# Mutants of a minibinder against a death-on-curing family toxin

The target was a type II toxin-antitoxin system death-on-curing family toxin from Micrococcaceae.

Target sequence: MGHDVYESLELKAAVLLESAARNHPLVDGNKRTSWTLMVLFLWLNGYRHDFGTDSAFDLVVGVAEGRLSLEESSARIGARMVRREG

Starting binder sequence: DDPKEKTNITKKEFKELMDLLNEVVKKVEKETAGMGLGKNEFAEVVFKEVEKDPEVKKKIKEYLSKI

All structures and binding outcomes described here were computed predictions, and none was measured experimentally.

## I60→Q

I60→Q, in the binder's third helix, yielded a mutant predicted to grip the target less firmly than the starting design. Neither could be placed on the target with confidence, so the comparison was uncertain and no contact could explain it. Isoleucine was retained.

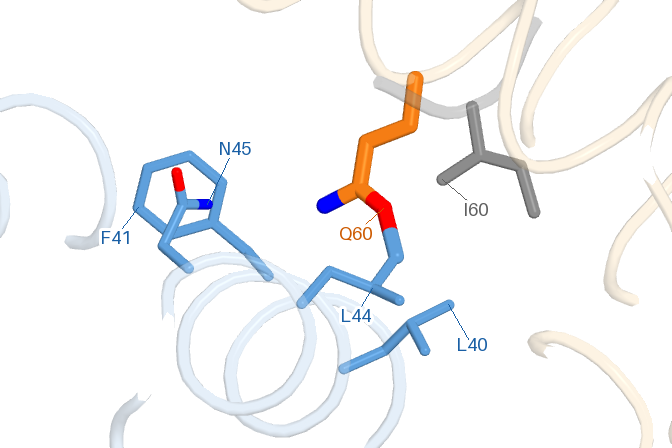
I60→Q near target L40, F41, L44 and N45, with the old binder laid onto the new pose; the old side chain is gray, the new one orange and target residues blue. Here and below, any dashes link polar atoms that lie close in one sampled model; a bond that most other predictions lack is treated as absent in the text.

## K39→I

With K39→I engineered into the second helix, the binder was predicted to be a far tighter partner than the starting design. It now had a defined pose, in which I39 rested against target R32 and W35. Lysine had probably been repelled by the arginine, whereas isoleucine offered a nonpolar surface to both the arginine's aliphatic stem and the tryptophan ring. This mutant became the best design so far.

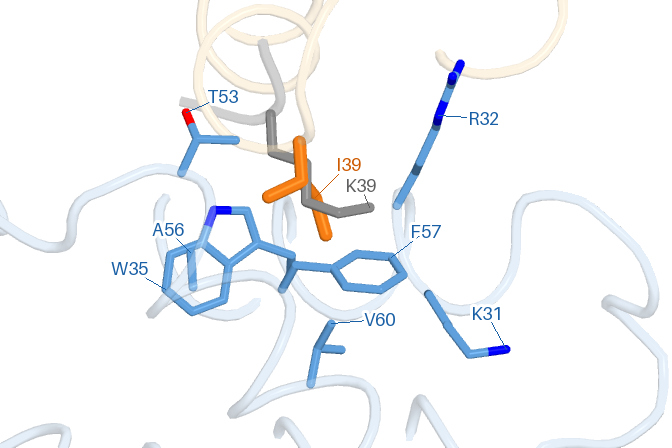
K39→I among target residues including K31, R32 and W35.

## I67→M

I67→M left predicted binding about the same as in the best design so far. The binder's terminal isoleucine had touched target L16 and F41 and formed a backbone hydrogen bond to target K12. Methionine lost that bond but kept both nonpolar contacts, while binder L64 gained one with target L44. Either hydrophobic side chain seemed adequate, and isoleucine stayed.

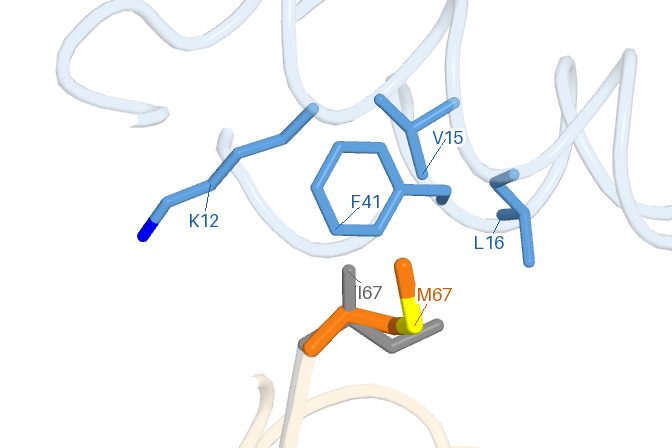
I67→M beside target K12, V15, L16 and F41.

## A43→L

A43→L yielded a binder expected to grip the target far less firmly than the best design so far. Alanine, in the second helix, had sat against target T36; with leucine, no reliable pose remained. The helix probably approached the target too closely here to admit the larger side chain, and the mutation was discarded.

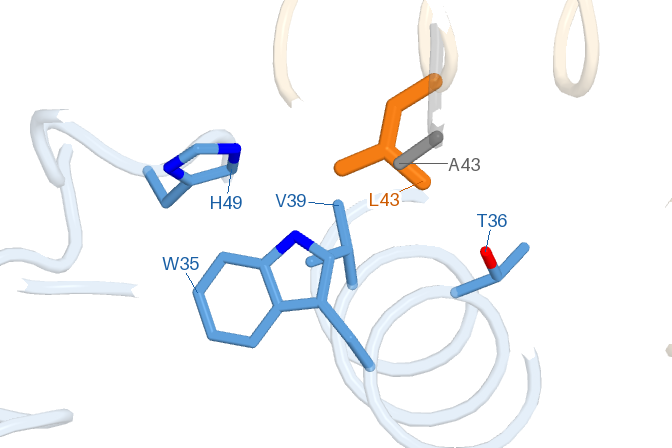
A43→L with target W35, T36, V39 and H49.

## F42→E

When F42→E was introduced into the second helix, the binder was modelled as a looser partner. Phenylalanine had lain against target R32, and glutamate preserved that contact while adding a salt bridge. The charge pair apparently did not make up for the lost ring, perhaps because glutamate is costly to remove from water. Phenylalanine was kept.

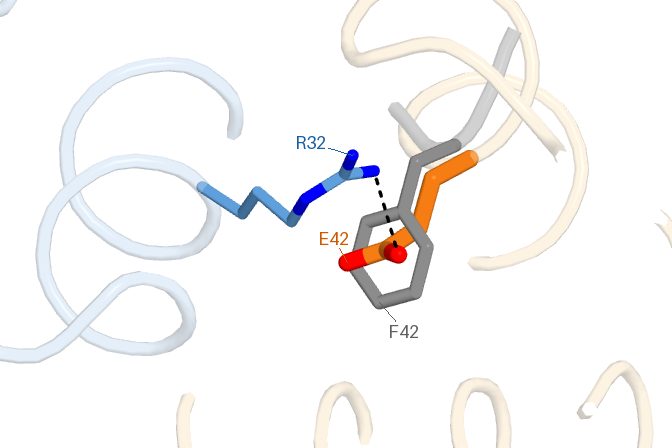
F42→E next to target R32.

## N22→L

N22→L, in the first helix, made no appreciable difference to predicted binding. Asparagine had formed a hydrogen bond with target T33, whereas leucine only grazed target H24, L26 and T33. The bond therefore appeared dispensable, but leucine offered no advantage and was not adopted.

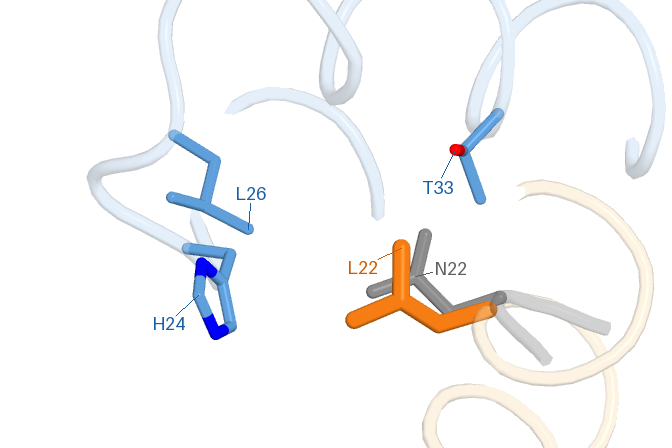
N22→L near target H24, L26 and T33.

## E51→R

E51→R yielded a binder predicted to hold the target about as firmly as the best design so far. Neither residue at this second-helix position made a persistent contact with the target, which plausibly explained why reversing the charge mattered so little. Glutamate remained.

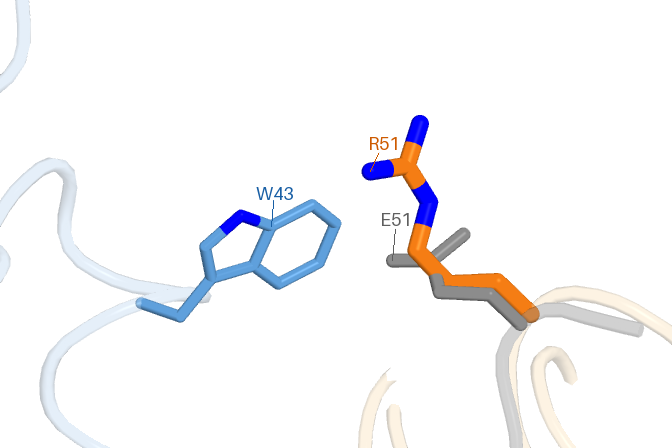
E51→R with target W43.

## K4→L

Once K4→L was built into the N-terminal loop, the binder was predicted to be a tighter partner. Lysine had made no lasting contact, but leucine settled against target S19. Nearby, binder P3 gained a backbone hydrogen bond to target Y6 and a contact with target V15, and binder K6 reached target V5. Elsewhere, binder N22 and V25 lost their contacts with target T33, as did binder L64 with target L37.

Leucine may have anchored the loop well enough to outweigh those losses. The mutation was carried forward alongside K39→I.

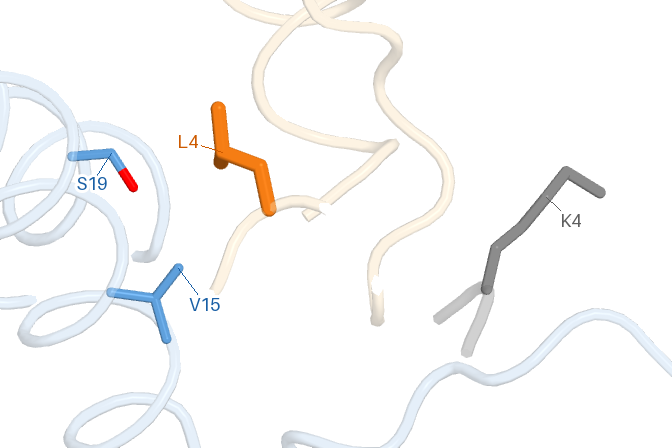
K4→L beside target V15 and S19, with the old binder laid onto the new pose.

## I67→R

I67→R made predicted binding weaker. Isoleucine had packed against target K12 and L16, with a backbone hydrogen bond to the former; arginine lost these interactions and brought a positive charge close to that lysine. The binder's opposite end also shifted: P3 lost its bond to target Y6, K6 exchanged target V5 and Y6 for V15 and L70, and binder T7 met target V15. Since methionine had been tolerated, charge repulsion and lost nonpolar packing were the likely causes. The mutation was dropped.

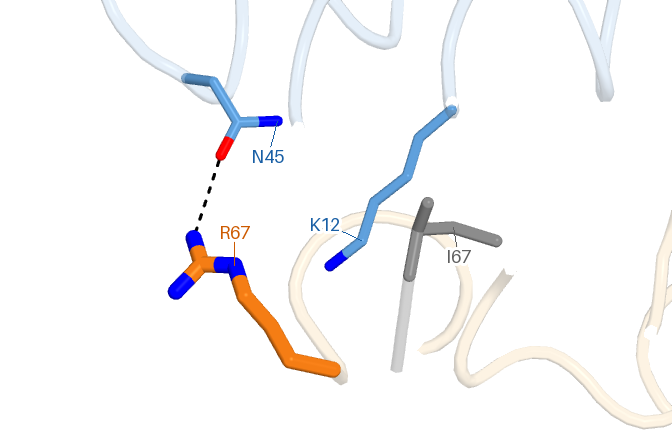
I67→R near target K12 and N45, with the old binder laid onto the new pose.

## F42→W

F42→W produced a binder computed to grip the target less firmly than the best design so far. Tryptophan lay against target R32 as phenylalanine had, and binder F47 and L64 gained contacts with target T36 and L37, respectively. The contacts thus did not explain the decline. Taken with the glutamate mutant, it suggested that a compact nonpolar ring suited this position, and phenylalanine stayed.

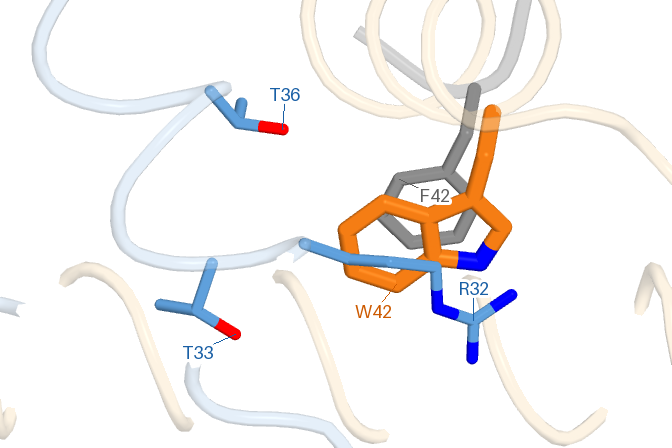
F42→W with target R32, T33 and T36.

## F47→M + I60→F + L64→F

With F47→M + I60→F + L64→F engineered in, the binder was predicted to be a tighter partner. In the second helix, M47 kept phenylalanine's contacts with target V39 and W43 but gave up target L40. In the third, F60 touched target L40 as isoleucine had. Binder L64 had reached target L16 and F41, and F64 extended this to L37, L40 and L44. Binder A43 and V50 also gained target V39 and L40, respectively, while binder F14 lost target L37.

Broader coverage of this hydrophobic patch by F64 was a plausible explanation, but no mutation was tested alone, so none could be credited individually. All three entered the best design so far.

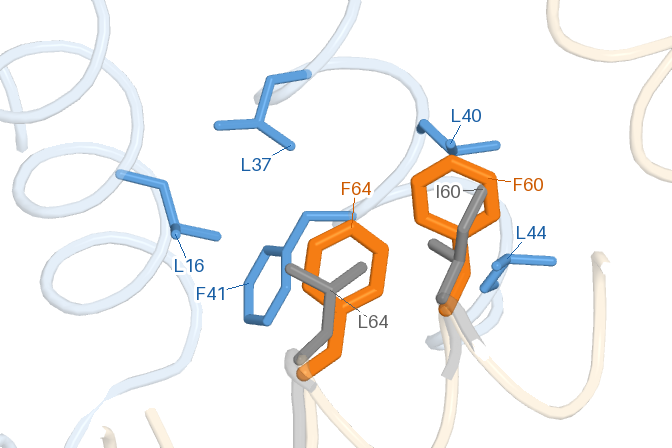
L64→F and I60→F with target L16, L37, L40, F41 and L44.

## K66→L

K66→L left modelled binding essentially unchanged. Neither lysine nor leucine, at the end of the third helix, engaged the target consistently, so the added hydrophobic surface presumably had nothing to cover. Lysine was retained.

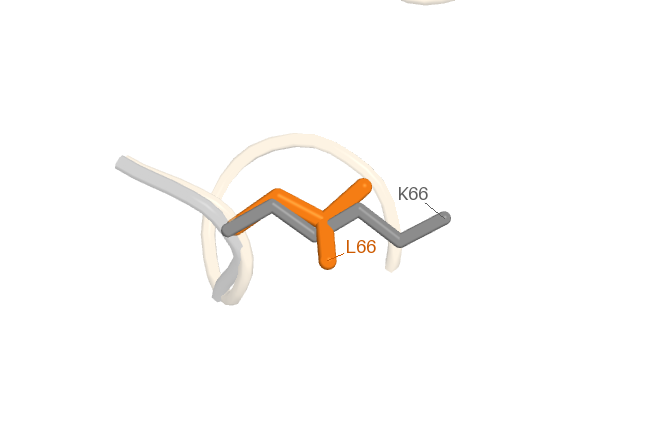
K66→L, with no target residue close enough to be drawn.

## L21→N

L21→N yielded a binder expected to grip about as firmly as the best design so far. Leucine, in the first helix, had rested on target T33 and L37. Asparagine kept the latter contact and formed a hydrogen bond to the backbone of target T33, which may have offset the lost packing. It was not carried forward.

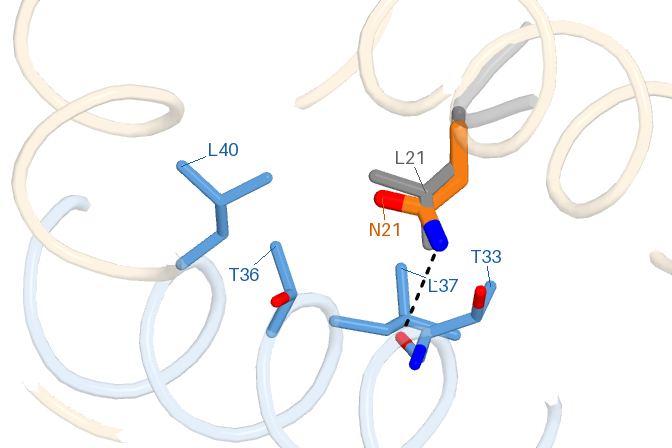
L21→N beside target T33, T36, L37 and L40.

## F14→L + E29→L + E51→L

When F14→L + E29→L + E51→L was introduced, the binder became a looser partner in the prediction. In the first helix, L14 kept phenylalanine's contact with target S19 but lost target A20, and binder L29 merely brushed target R32, with which glutamate had formed a salt bridge. Binder E51 had by now acquired a hydrogen bond to target W43, which leucine replaced with packing. Binder L21 and F60 gained target T36 and L37, respectively, and binder A43 lost target V39.

The loss of the ring, of the polar interactions, or of both could have been responsible. None of these mutations was kept.

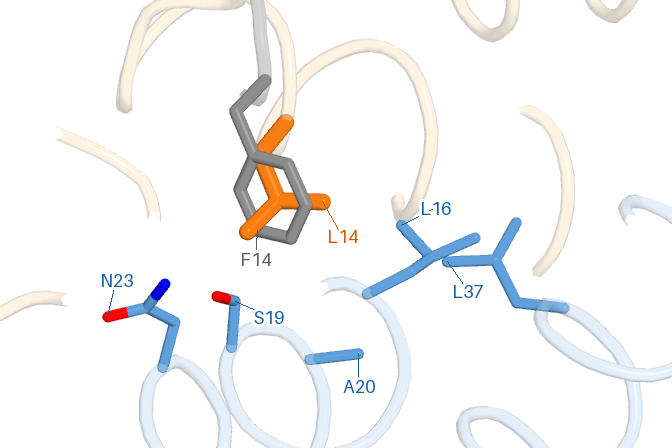
F14→L among target L16, S19, A20, N23 and L37.

## P3→D

P3→D made little difference to predicted binding. Aspartate preserved the loop's backbone hydrogen bond to target Y6, but lost proline's contact with target V15 and lay near the similarly charged target E18. The backbone bond may have mattered more than the side chain, or water may have screened the repulsion. Proline remained.

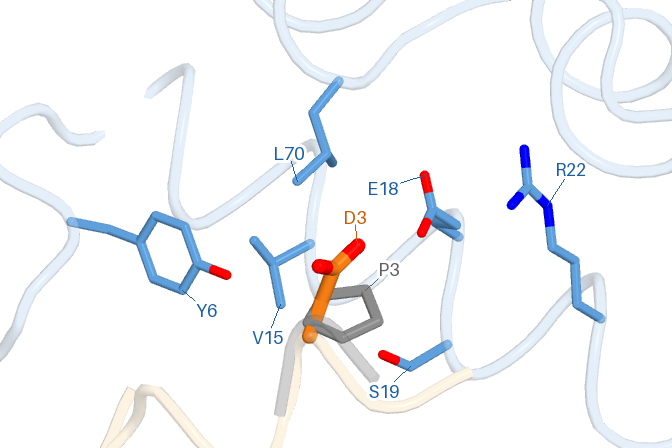
P3→D near target residues including Y6, V15 and E18.

## P3→V + K6→I + F60→I

P3→V + K6→I + F60→I gave a binder predicted to hold on about as firmly as the best design so far. Binder V3 lost proline's backbone bond to target Y6 but touched target E18 as well as V15. Binder I6 kept lysine's contact with target Y6 and added V15, while binder I60 still met target L40. Binder F14 regained target L37, and binder M47 lost target V39.

The result suggested that position 60 did not require a ring, although the loop mutations could have masked a cost. These mutations were not adopted.

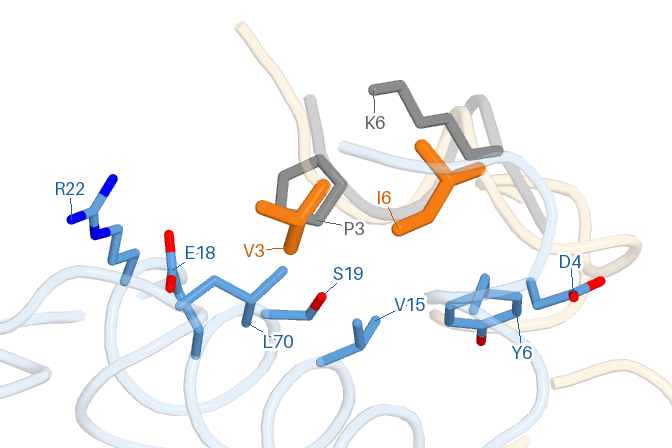
P3→V and K6→I near target residues including Y6, V15 and E18.

## K4→L + K39→I + F47→M + I60→F + L64→F

The best design overall carried these five mutations. It had a confidently modelled interface and was predicted to bind far more strongly than the starting design.

Final binder sequence: DDPLEKTNITKKEFKELMDLLNEVVKKVEKETAGMGLGINEFAEVVMKEVEKDPEVKKKFKEYFSKI

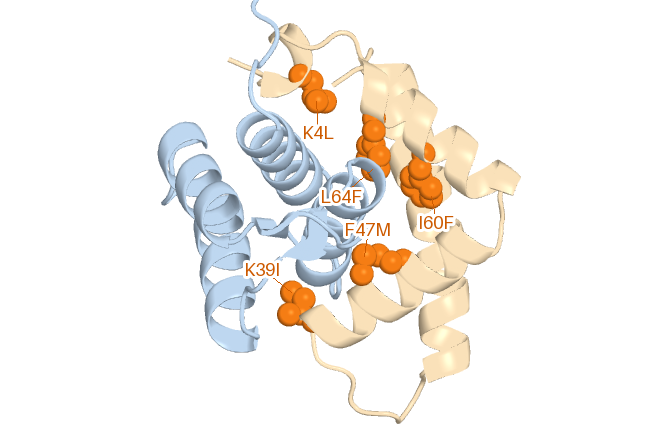
The final complex, with the target pale blue, the binder pale orange and side chains that differ from the start as orange spheres.

The predictions favored a binder that covered the target's helical surface from R32 to L44 with mostly nonpolar side chains of well-matched size. On the binder's second helix, this meant isoleucine at 39 against target R32 and W35, phenylalanine at 42 against target R32, and a small alanine at 43 against target T36 and V39. Binder M47, F60 and F64 were favored as a group, with F64 spanning the target's leucine-rich patch around F41. At the binder's ends, the predictions preferred leucine at 4, beside target S19, and a hydrophobic residue such as isoleucine or methionine at 67. Binder F14, E29 and E51 were best retained together, though their separate contributions remained unresolved.

The predictions disfavored positive charge at binder positions 39 and 67, both near basic target residues, as well as leucine's bulk at 43 and either glutamate or tryptophan at 42. Leucine brought no predicted gain at binder positions 22 and 66, where it had little or no target surface to cover.